# Mutating an antibody Fv against a DUF1330 domain protein

The target was a DUF1330 domain-containing protein from Alphaproteobacteria.

Target sequence: MAAYVIIMREESIQDQEALAEYMRRAMESPFNPKMKILAFYGASETTEGKAPDGVVIMEFPTMEDAKEWYDSPHYREARKFRHKAAPNRDIFVEGFVMPTA

The site comprised a helical stretch from Gln16 to Glu28, the strand residues Arg9, Ile37 and Phe40, and neighbouring loop residues including Ser12, Ile13, Ser29 and Tyr41.

Starting Fv: VH: EVQLVESGGGLVKPGGSLRLSCAASGFTYNTLGMHWVRQAPGKGLEWVSSIILKIGATYYADSVKGRFTISRDNSGNSLFLQMNSLRVEDTAVYYCARTSFAKVGDKTYIPLDNWGQGTLVTVSS VL: QSVLTQTPSASGTPGQRVTISCSGSRSNIGKNLVYWFQQFPGAAPQLLIYRNNKRPSGVPARFSGSKSDTSASLAISGLRSEDEAHYYCAADKNVGQEYVFGGGTKVTVL

The two are predicted to dock like this:
């Protein structure tokens, strides 16, 4: 089953230099052929509830693949800067195949 | 040394289309993104569009969203701006620019650190 | 219609200190990195200050930047005739994605 990683930046950036360091490390990270980036801080509209400051959505072939990436040495170090930059919620969600009619 | 050369500007009627190109030479591993920035005659700078090269994510100013499309060729040496439904207010010199990385520290992230010399787009009846 | 407001002009004599202001809001200055660009007549802009107060290689130390919650400043100490140019502030809403520029300040050396 596919797995989705949702990263929600909950508040405005508090540390701009930490955000810049995160972006540098993320762009220098090893290529991961299992990662499919579906959204990367694109324009968004919140219709109900508290608006996040930004959202990333990634798809992986399995939950194990998503966790392996998230806890990889490179990303473990990189995500420290993302969390320093602003409050974030990092969410793993298991997918399913929608039954057809 | 990175050099950026824009082309494709010219005179076009309102409602028309143009395709701008930016040829990059000396392109390096440390480039994060490429950008289009425009300047109307006698006016200030206005950001138009960006692309993050590694992942292909694109971003647009509200004034051009839905009309302009930023893209690059498969080689990554050329950047394009497809401009559709052109308006008189799109008249400007269009610059291609890049953003680079640096090491952690003083030069970790250097935005818009290299610019082309621009190409003029005139939208007039 | 710039979201960032700059004084339209500033002037000084050689050797003086000139300060250029860039006013905005907490949402576009306070939460973002600020950049400054120098543009000579007929030329493309050039990066002068990045990440609020950093100078790229080759930019003289007489140029310095600073920022508060709602404003940013560029100071030129020891003003020289070659500093006569337009100066633009900019803010980066998400690193490498979206920029907003000020309206520009023309610096004249008397």

Residues are numbered sequentially along each chain, not by an antibody scheme. All structures and outcomes were computed, and none was measured.

## 1. Heavy-chain D106K and light-chain V95P

Heavy-chain Asp106 in CDR-H3 had no stable contact, while light-chain Val95 in CDR-L3 lay against target Leu19. With D106K and V95P, the modelled interface improved, and this variant replaced the start as the running best. Lys106 made no lasting contact either, and Pro95 still met Leu19. Heavy-chain Ile52 gained target Met27, and light-chain Lys31 gained target Ser12. Proline may have stiffened the loop, but neither mutation was isolated.

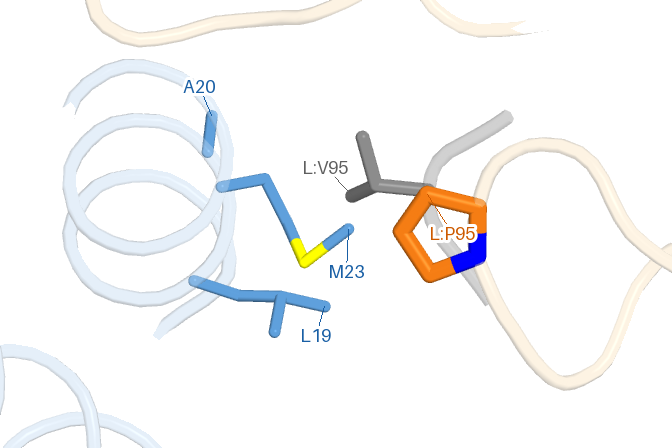
Light-chain V95P near target Leu19, Ala20 and Met23, with the old side chain gray, the new one orange and target residues blue. Throughout, dashed lines are the polar contacts of just the one model drawn; some don't hold up in repeat predictions, and the text doesn't count them.

## 2. Light-chain Q97L

Q97L replaced a CDR-L3 glutamine that hydrogen-bonded to the backbone of target Phe40. The modelled interface improved, and the mutation was carried forward. Leu97 packed against target Tyr41, while light-chain Asn94 traded its hydrogen bond to target Arg9 for one to the Tyr41 backbone. A nonpolar side chain probably suited this aromatic patch.

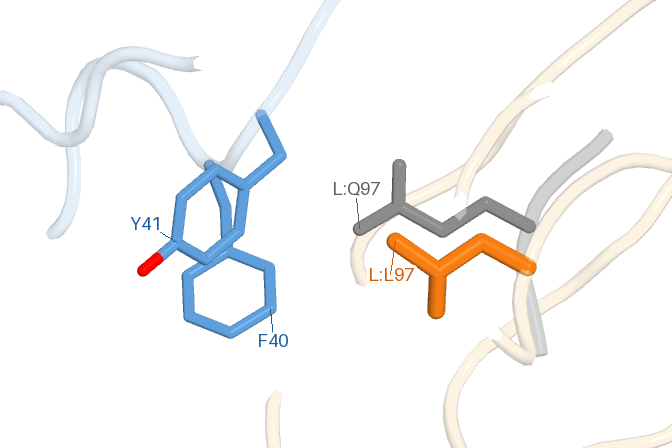
Light-chain Q97L beside target Phe40 and Tyr41.

## 3. Heavy-chain K54E and light-chain R51D

K54E and R51D reversed two charges. Heavy-chain Lys54 in CDR-H2 had rested on target Met27 and hydrogen-bonded to the backbone of Met27 and Ser29. Light-chain Arg51 in CDR-L2 had formed a salt bridge with target Glu17. The modelled interface deteriorated sharply, and the variant was discarded. No reliable pose emerged. Carboxylates cannot donate hydrogen bonds to backbone carbonyls and would repel Glu17, so either mutation could have contributed.

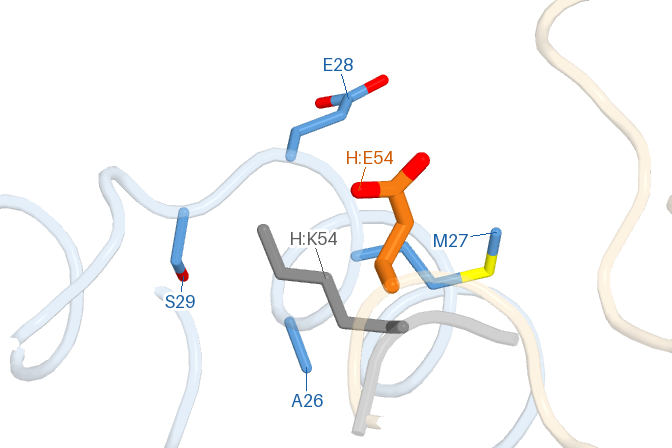
Heavy-chain K54E near target Ala26, Met27, Glu28 and Ser29.

## 4. Heavy-chain A57V and light-chain P95Q

Heavy-chain Ala57 in CDR-H2 touched target Phe40, and light-chain Pro95 only grazed target Arg9, Ile13, Leu19 and Met23. After A57V and P95Q, the modelled interface deteriorated, so neither was kept. Val57 stayed on Phe40, and Gln95 hydrogen-bonded to Arg9 and packed against Leu19, Met23 and Tyr41. The added contacts did not explain the decline, though losing proline's rigidity might.

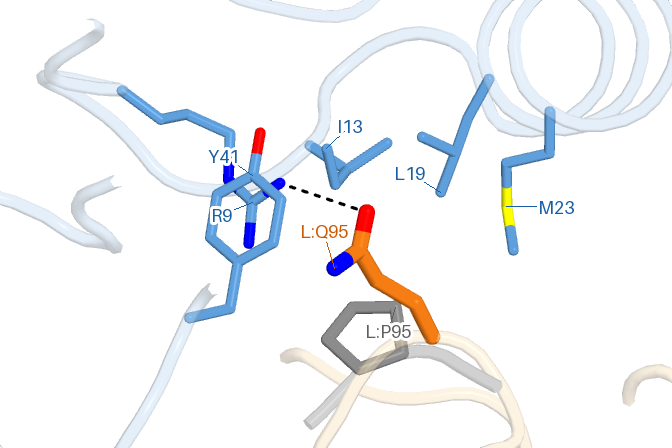
Light-chain P95Q among target Arg9, Ile13, Leu19, Met23 and Tyr41.

## 5. Heavy-chain P111L and light-chain K31A

P111L changed a CDR-H3 proline with no stable contact, and K31A shortened a CDR-L1 lysine lying on target Ser12. The modelled interface improved, giving a new running best. Leu111 had no steady partner, and Ala31 merely brushed target Ser12 and Gln16. Heavy-chain Thr108 gained target Ala20 and Ile52 regained Met27, although heavy-chain Lys103 approached the like-charged target Arg24. CDR-H3 may have settled differently, but the credit could not be divided.

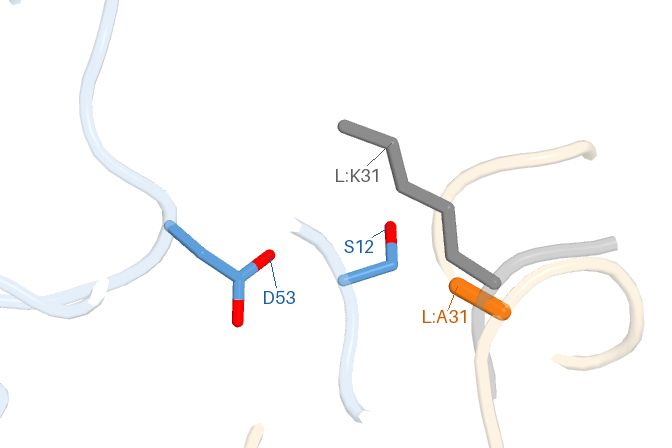
Light-chain K31A with target Ser12 and Asp53.

## 6. Heavy-chain F101W and light-chain N94R

Heavy-chain Phe101 in CDR-H3 lay across target Met23, Arg24 and Met27, and light-chain Asn94 bonded to the target Tyr41 backbone. F101W with N94R made the modelled interface deteriorate, and both were dropped. Arg94 kept the bond and added packing on Tyr41 and Ala43, but Trp101 retained only Arg24. The larger ring may have fitted poorly against the methionines.

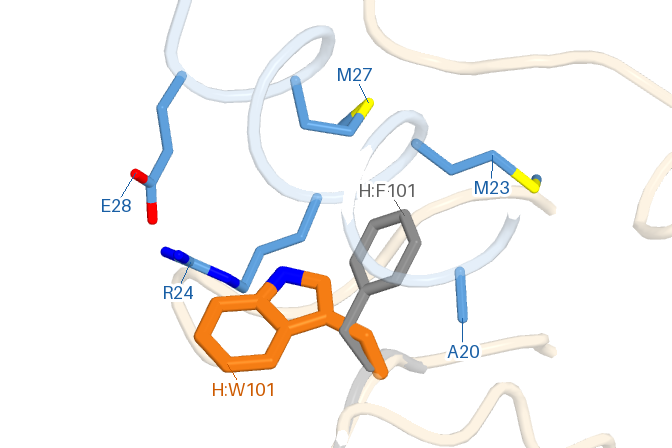
Heavy-chain F101W near target Ala20, Met23, Arg24, Met27 and Glu28.

## 7. Heavy-chain K54A and Y59W

K54A and Y59W altered CDR-H2, where Lys54 hydrogen-bonded to the target backbone at Met27 and Ser29, and Tyr59 did so at Phe40. The modelled interface deteriorated, leaving the running best in place. Ala54 and Trp59 packed on Met27 and Phe40, respectively, but the hydrogen bonds vanished. Packing alone apparently did not replace these polar anchors.

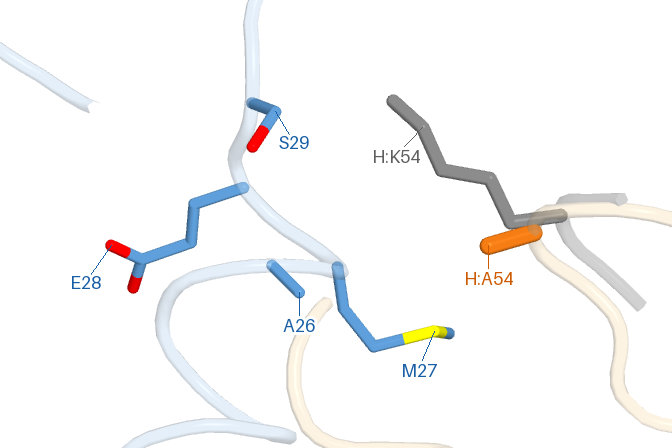
Heavy-chain K54A near target Ala26, Met27, Glu28 and Ser29.

## 8. Heavy-chain I110V and light-chain L97T

Heavy-chain Ile110 in CDR-H3 covered target Ala20, and light-chain Leu97 by now contacted target Met23, Phe40 and Tyr41. When I110V and L97T shortened both, the modelled interface deteriorated, and the pair was rejected. Val110 still reached Ala20, but Thr97 held no stable contact, and light-chain Asn94 returned to target Arg9. Lost nonpolar packing may have contributed.

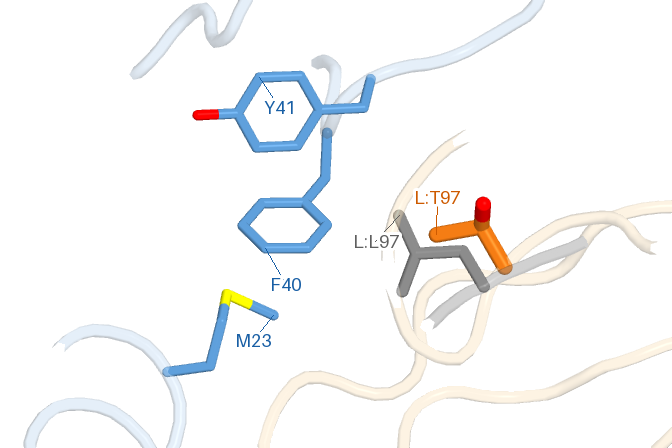
Light-chain L97T with target Met23, Phe40 and Tyr41.

## 9. Heavy-chain T108Y and light-chain P95Y

T108Y replaced a CDR-H3 threonine that touched target Ala20, Glu21 and Arg24 and hydrogen-bonded to Glu21. P95Y replaced the proline resting on target Ile13 and Leu19. The modelled interface deteriorated, and neither was retained. Tyr108 kept only Arg24, while Tyr95 added Arg9 and light-chain Leu97 lost Tyr41. The bulky rings possibly displaced their loops, outweighing a new salt bridge between heavy-chain Lys107 and target Glu17.

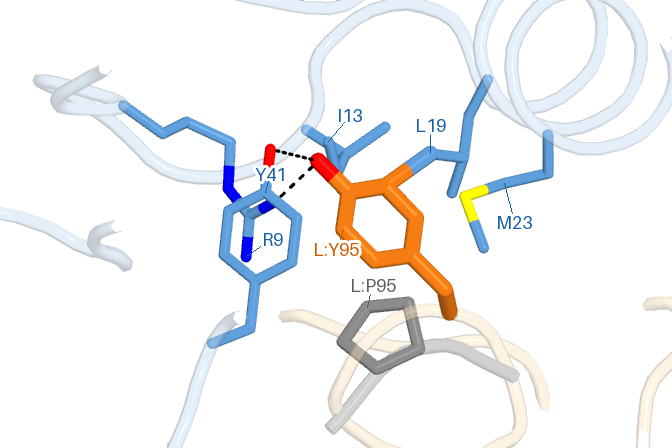
Light-chain P95Y among target Arg9, Ile13, Leu19, Met23 and Tyr41.

## 10. Heavy-chain A57L and light-chain N32D

Heavy-chain Ala57 lightly touched target Phe40, and light-chain Asn32 in CDR-L1 skimmed target Ile13 and Gln16. Under A57L and N32D, the modelled interface deteriorated, so the running best stood. Asp32 remained marginal. Leu57 packed on target Ile37 and Phe40, but heavy-chain Ile55 lost Ile37, suggesting that the larger side chain competed with its neighbour.

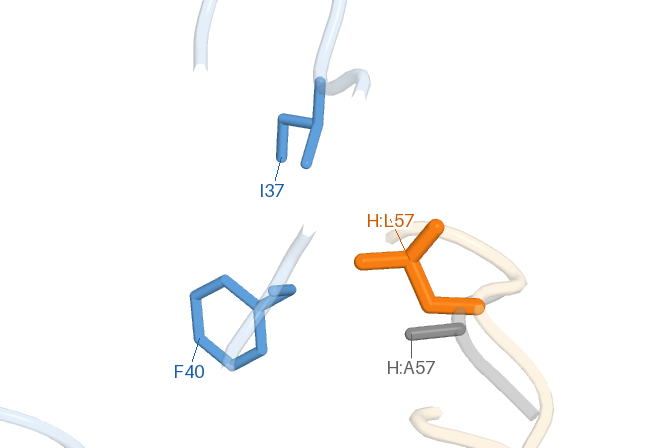
Heavy-chain A57L beside target Ile37 and Phe40.

## 11. Light-chain L33Q

L33Q placed a polar residue in CDR-L1, where leucine had packed against target Gln16. The modelled interface was essentially unchanged, and the mutation was not adopted. Gln33 scarcely reached Gln16, while light-chain Arg51 gained packing on target Gln16 and Glu17, perhaps compensating.

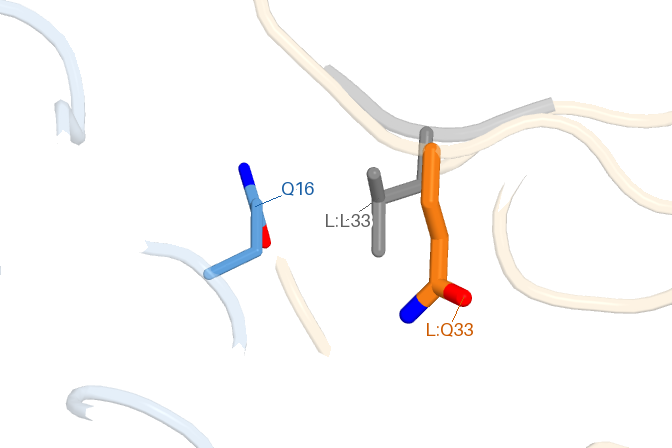
Light-chain L33Q beside target Gln16.

## 12. Light-chain L33N and L97T

L33N and L97T replaced the leucines contacting, respectively, target Gln16 and the patch of Met23, Phe40 and Tyr41. The modelled interface held roughly level, and the running best stayed. Thr97 again lacked a steady partner, but Asn33 hydrogen-bonded to Gln16. That bond may have offset the lost packing; in this combination, losing Leu97 was tolerated.

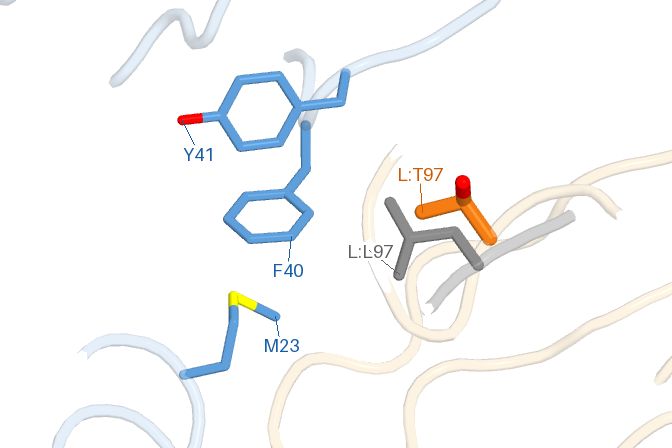
Light-chain L97T with target Met23, Phe40 and Tyr41.

## 13. Light-chain R51Y and N94I

R51Y replaced the arginine paired with target Glu17, and N94I the asparagine bonded to the target Tyr41 backbone. The modelled interface deteriorated, and the variant was set aside. Tyr51 packed on target Gln16 and Ile94 on Tyr41, while light-chain Leu97 lost both aromatic partners. Exchanging a salt bridge and a hydrogen bond for packing was probably costly.

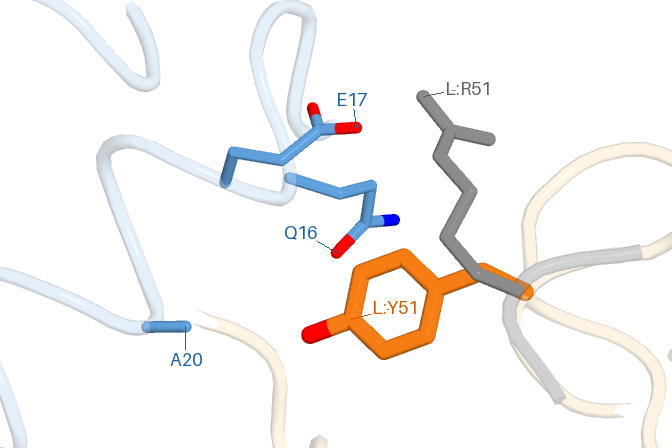
Light-chain R51Y near target Gln16, Glu17 and Ala20.

## 14. Light-chain L33H

L33H substituted histidine for the leucine on target Gln16. Little changed in the modelled interface overall, so leucine remained. His33 made a backbone hydrogen bond with Gln16 and packed on Gln16 and Glu17, and light-chain Asp92 also bonded to Gln16. These polar contacts may have been worth little more than the contacts with water they replaced.

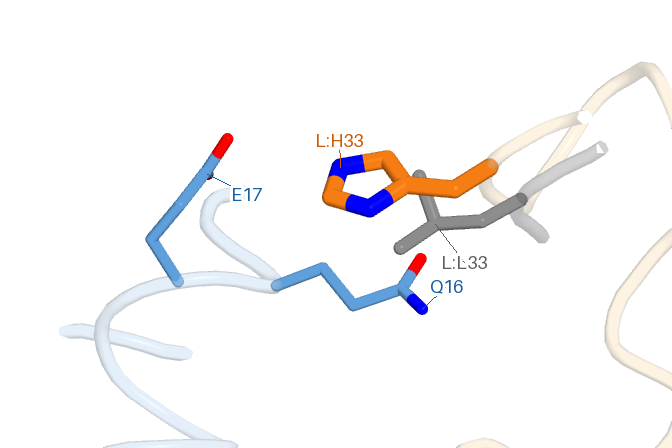
Light-chain L33H beside target Gln16 and Glu17.

## 15. Heavy-chain L32Y and T108I

Heavy-chain Leu32 in CDR-H1 contacted target Met23 and Met27, and Thr108 lay on target Ala20, Glu21 and Arg24, bonding to Glu21. L32Y with T108I left the modelled interface about the same, and neither was taken forward. Tyr32 kept only Met27, and Ile108 preserved the packing without the bond. Light-chain Leu97 lost its aromatic partners, but heavy-chain Lys103 moved away from Arg24, so losses and gains may have cancelled.

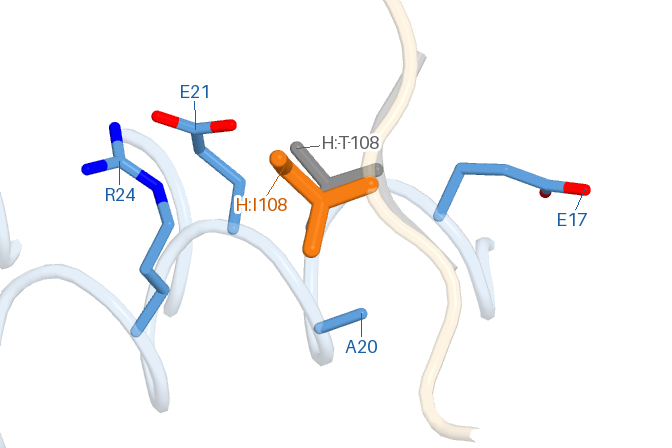
Heavy-chain T108I near target Glu17, Ala20, Glu21 and Arg24.

## 16. Light-chain L33H and L97V

L33H, at the contact with target Gln16, was combined with L97V, at the contact with target Met23, Phe40 and Tyr41. The modelled interface deteriorated, and the pair was discarded. His33 packed on Gln16 and hydrogen-bonded to Glu17, whereas Val97 made no stable contact. Because L33H alone had been neutral, L97V was the likely cause: valine is nonpolar but was probably too short.

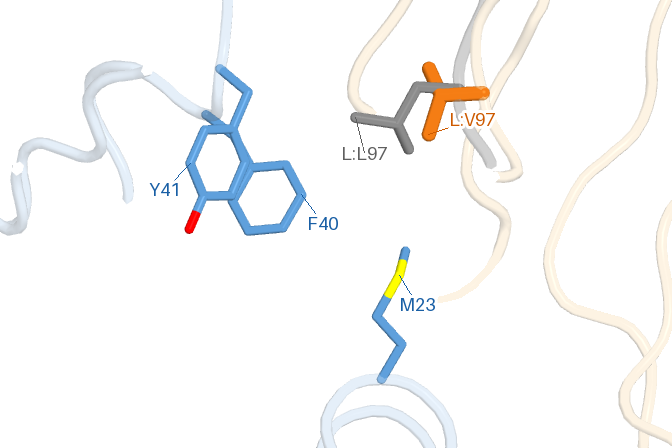
Light-chain L97V with target Met23, Phe40 and Tyr41.

## 17. Heavy-chain I110V and light-chain L33N

I110V shortened the residue over target Ala20, and L33N replaced the leucine on target Gln16. The modelled interface neither improved nor deteriorated appreciably, and the running best was retained. Val110 barely reached Ala20, while Asn33 again hydrogen-bonded to Gln16, possibly balancing the weaker packing.

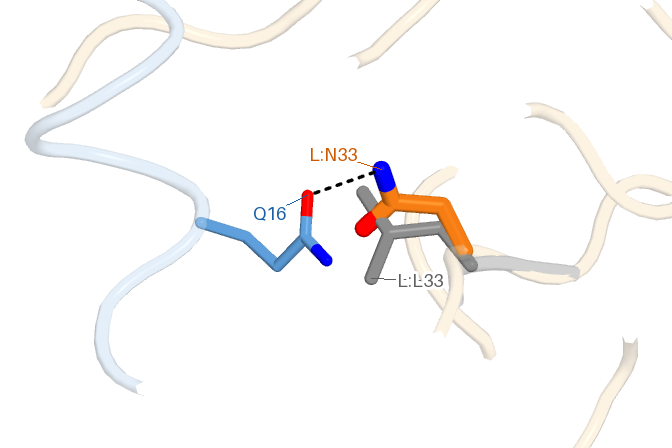
Light-chain L33N beside target Gln16.

## 18. Heavy-chain I55D and F101Y

Heavy-chain Ile55 in CDR-H2 packed on target Ile37 and Phe40, and Phe101 on target Met23, Arg24 and Met27. With I55D and F101Y, the modelled interface deteriorated severely, and both were rejected. Asp55 lost Phe40, while Tyr101 lost Met23 and hydrogen-bonded to target Glu28. Placing a charge against a hydrophobic patch was a plausible cause, although the mutations were not separated.

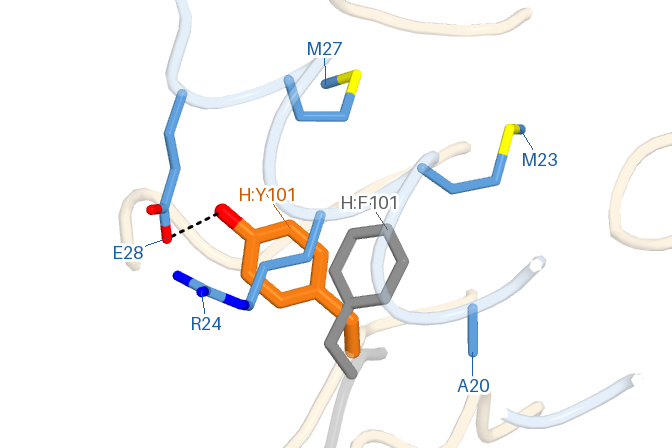
Heavy-chain F101Y near target Ala20, Met23, Arg24, Met27 and Glu28.

## The best design

Variant 5 was the best overall, carrying heavy-chain D106K and P111L and light-chain K31A, V95P and Q97L. Its modelled interface was confidently predicted and greatly improved over the start.

Final Fv: VH: EVQLVESGGGLVKPGGSLRLSCAASGFTYNTLGMHWVRQAPGKGLEWVSSIILKIGATYYADSVKGRFTISRDNSGNSLFLQMNSLRVEDTAVYYCARTSFAKVGKKTYILLDNWGQGTLVTVSS VL: QSVLTQTPSASGTPGQRVTISCSGSRSNIGANLVYWFQQFPGAAPQLLIYRNNKRPSGVPARFSGSKSDTSASLAISGLRSEDEAHYYCAADKNPGLEYVFGGGTKVTVL

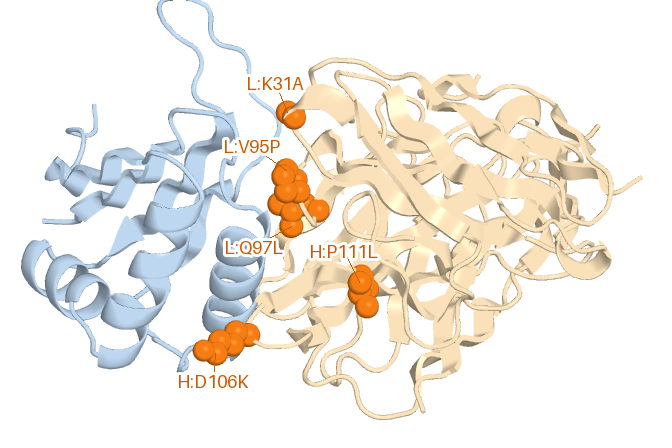
The final complex, with the target pale blue, the binder pale orange and side chains differing from the start as orange spheres.

## What the predictions favored

The predictions favored nonpolar cover for the target's hydrophobic residues: heavy-chain Phe101 and Leu32 on Met23 and Met27, heavy-chain Ile55 on Ile37 and Phe40, and light-chain Pro95 on Ile13 and Leu19. The clearest single gain was leucine at light-chain 97, apparently long enough to reach Phe40 and Tyr41 where valine and threonine were not.

They also favored polar anchors around that core: heavy-chain Lys54 and Tyr59 and light-chain Asn94 bonding to the target backbone, and light-chain Arg51 pairing with target Glu17. Light-chain 33 accepted several polar residues without gain.

Most mutations came in pairs, so the cautions are tentative. The predictions disfavored acidic residues at heavy-chain 54 and 55 and light-chain 51, larger side chains at heavy-chain 57 and 101, replacing light-chain Pro95, and trading the polar anchors for packing. Additional contacts alone did not reliably improve the modelled interface.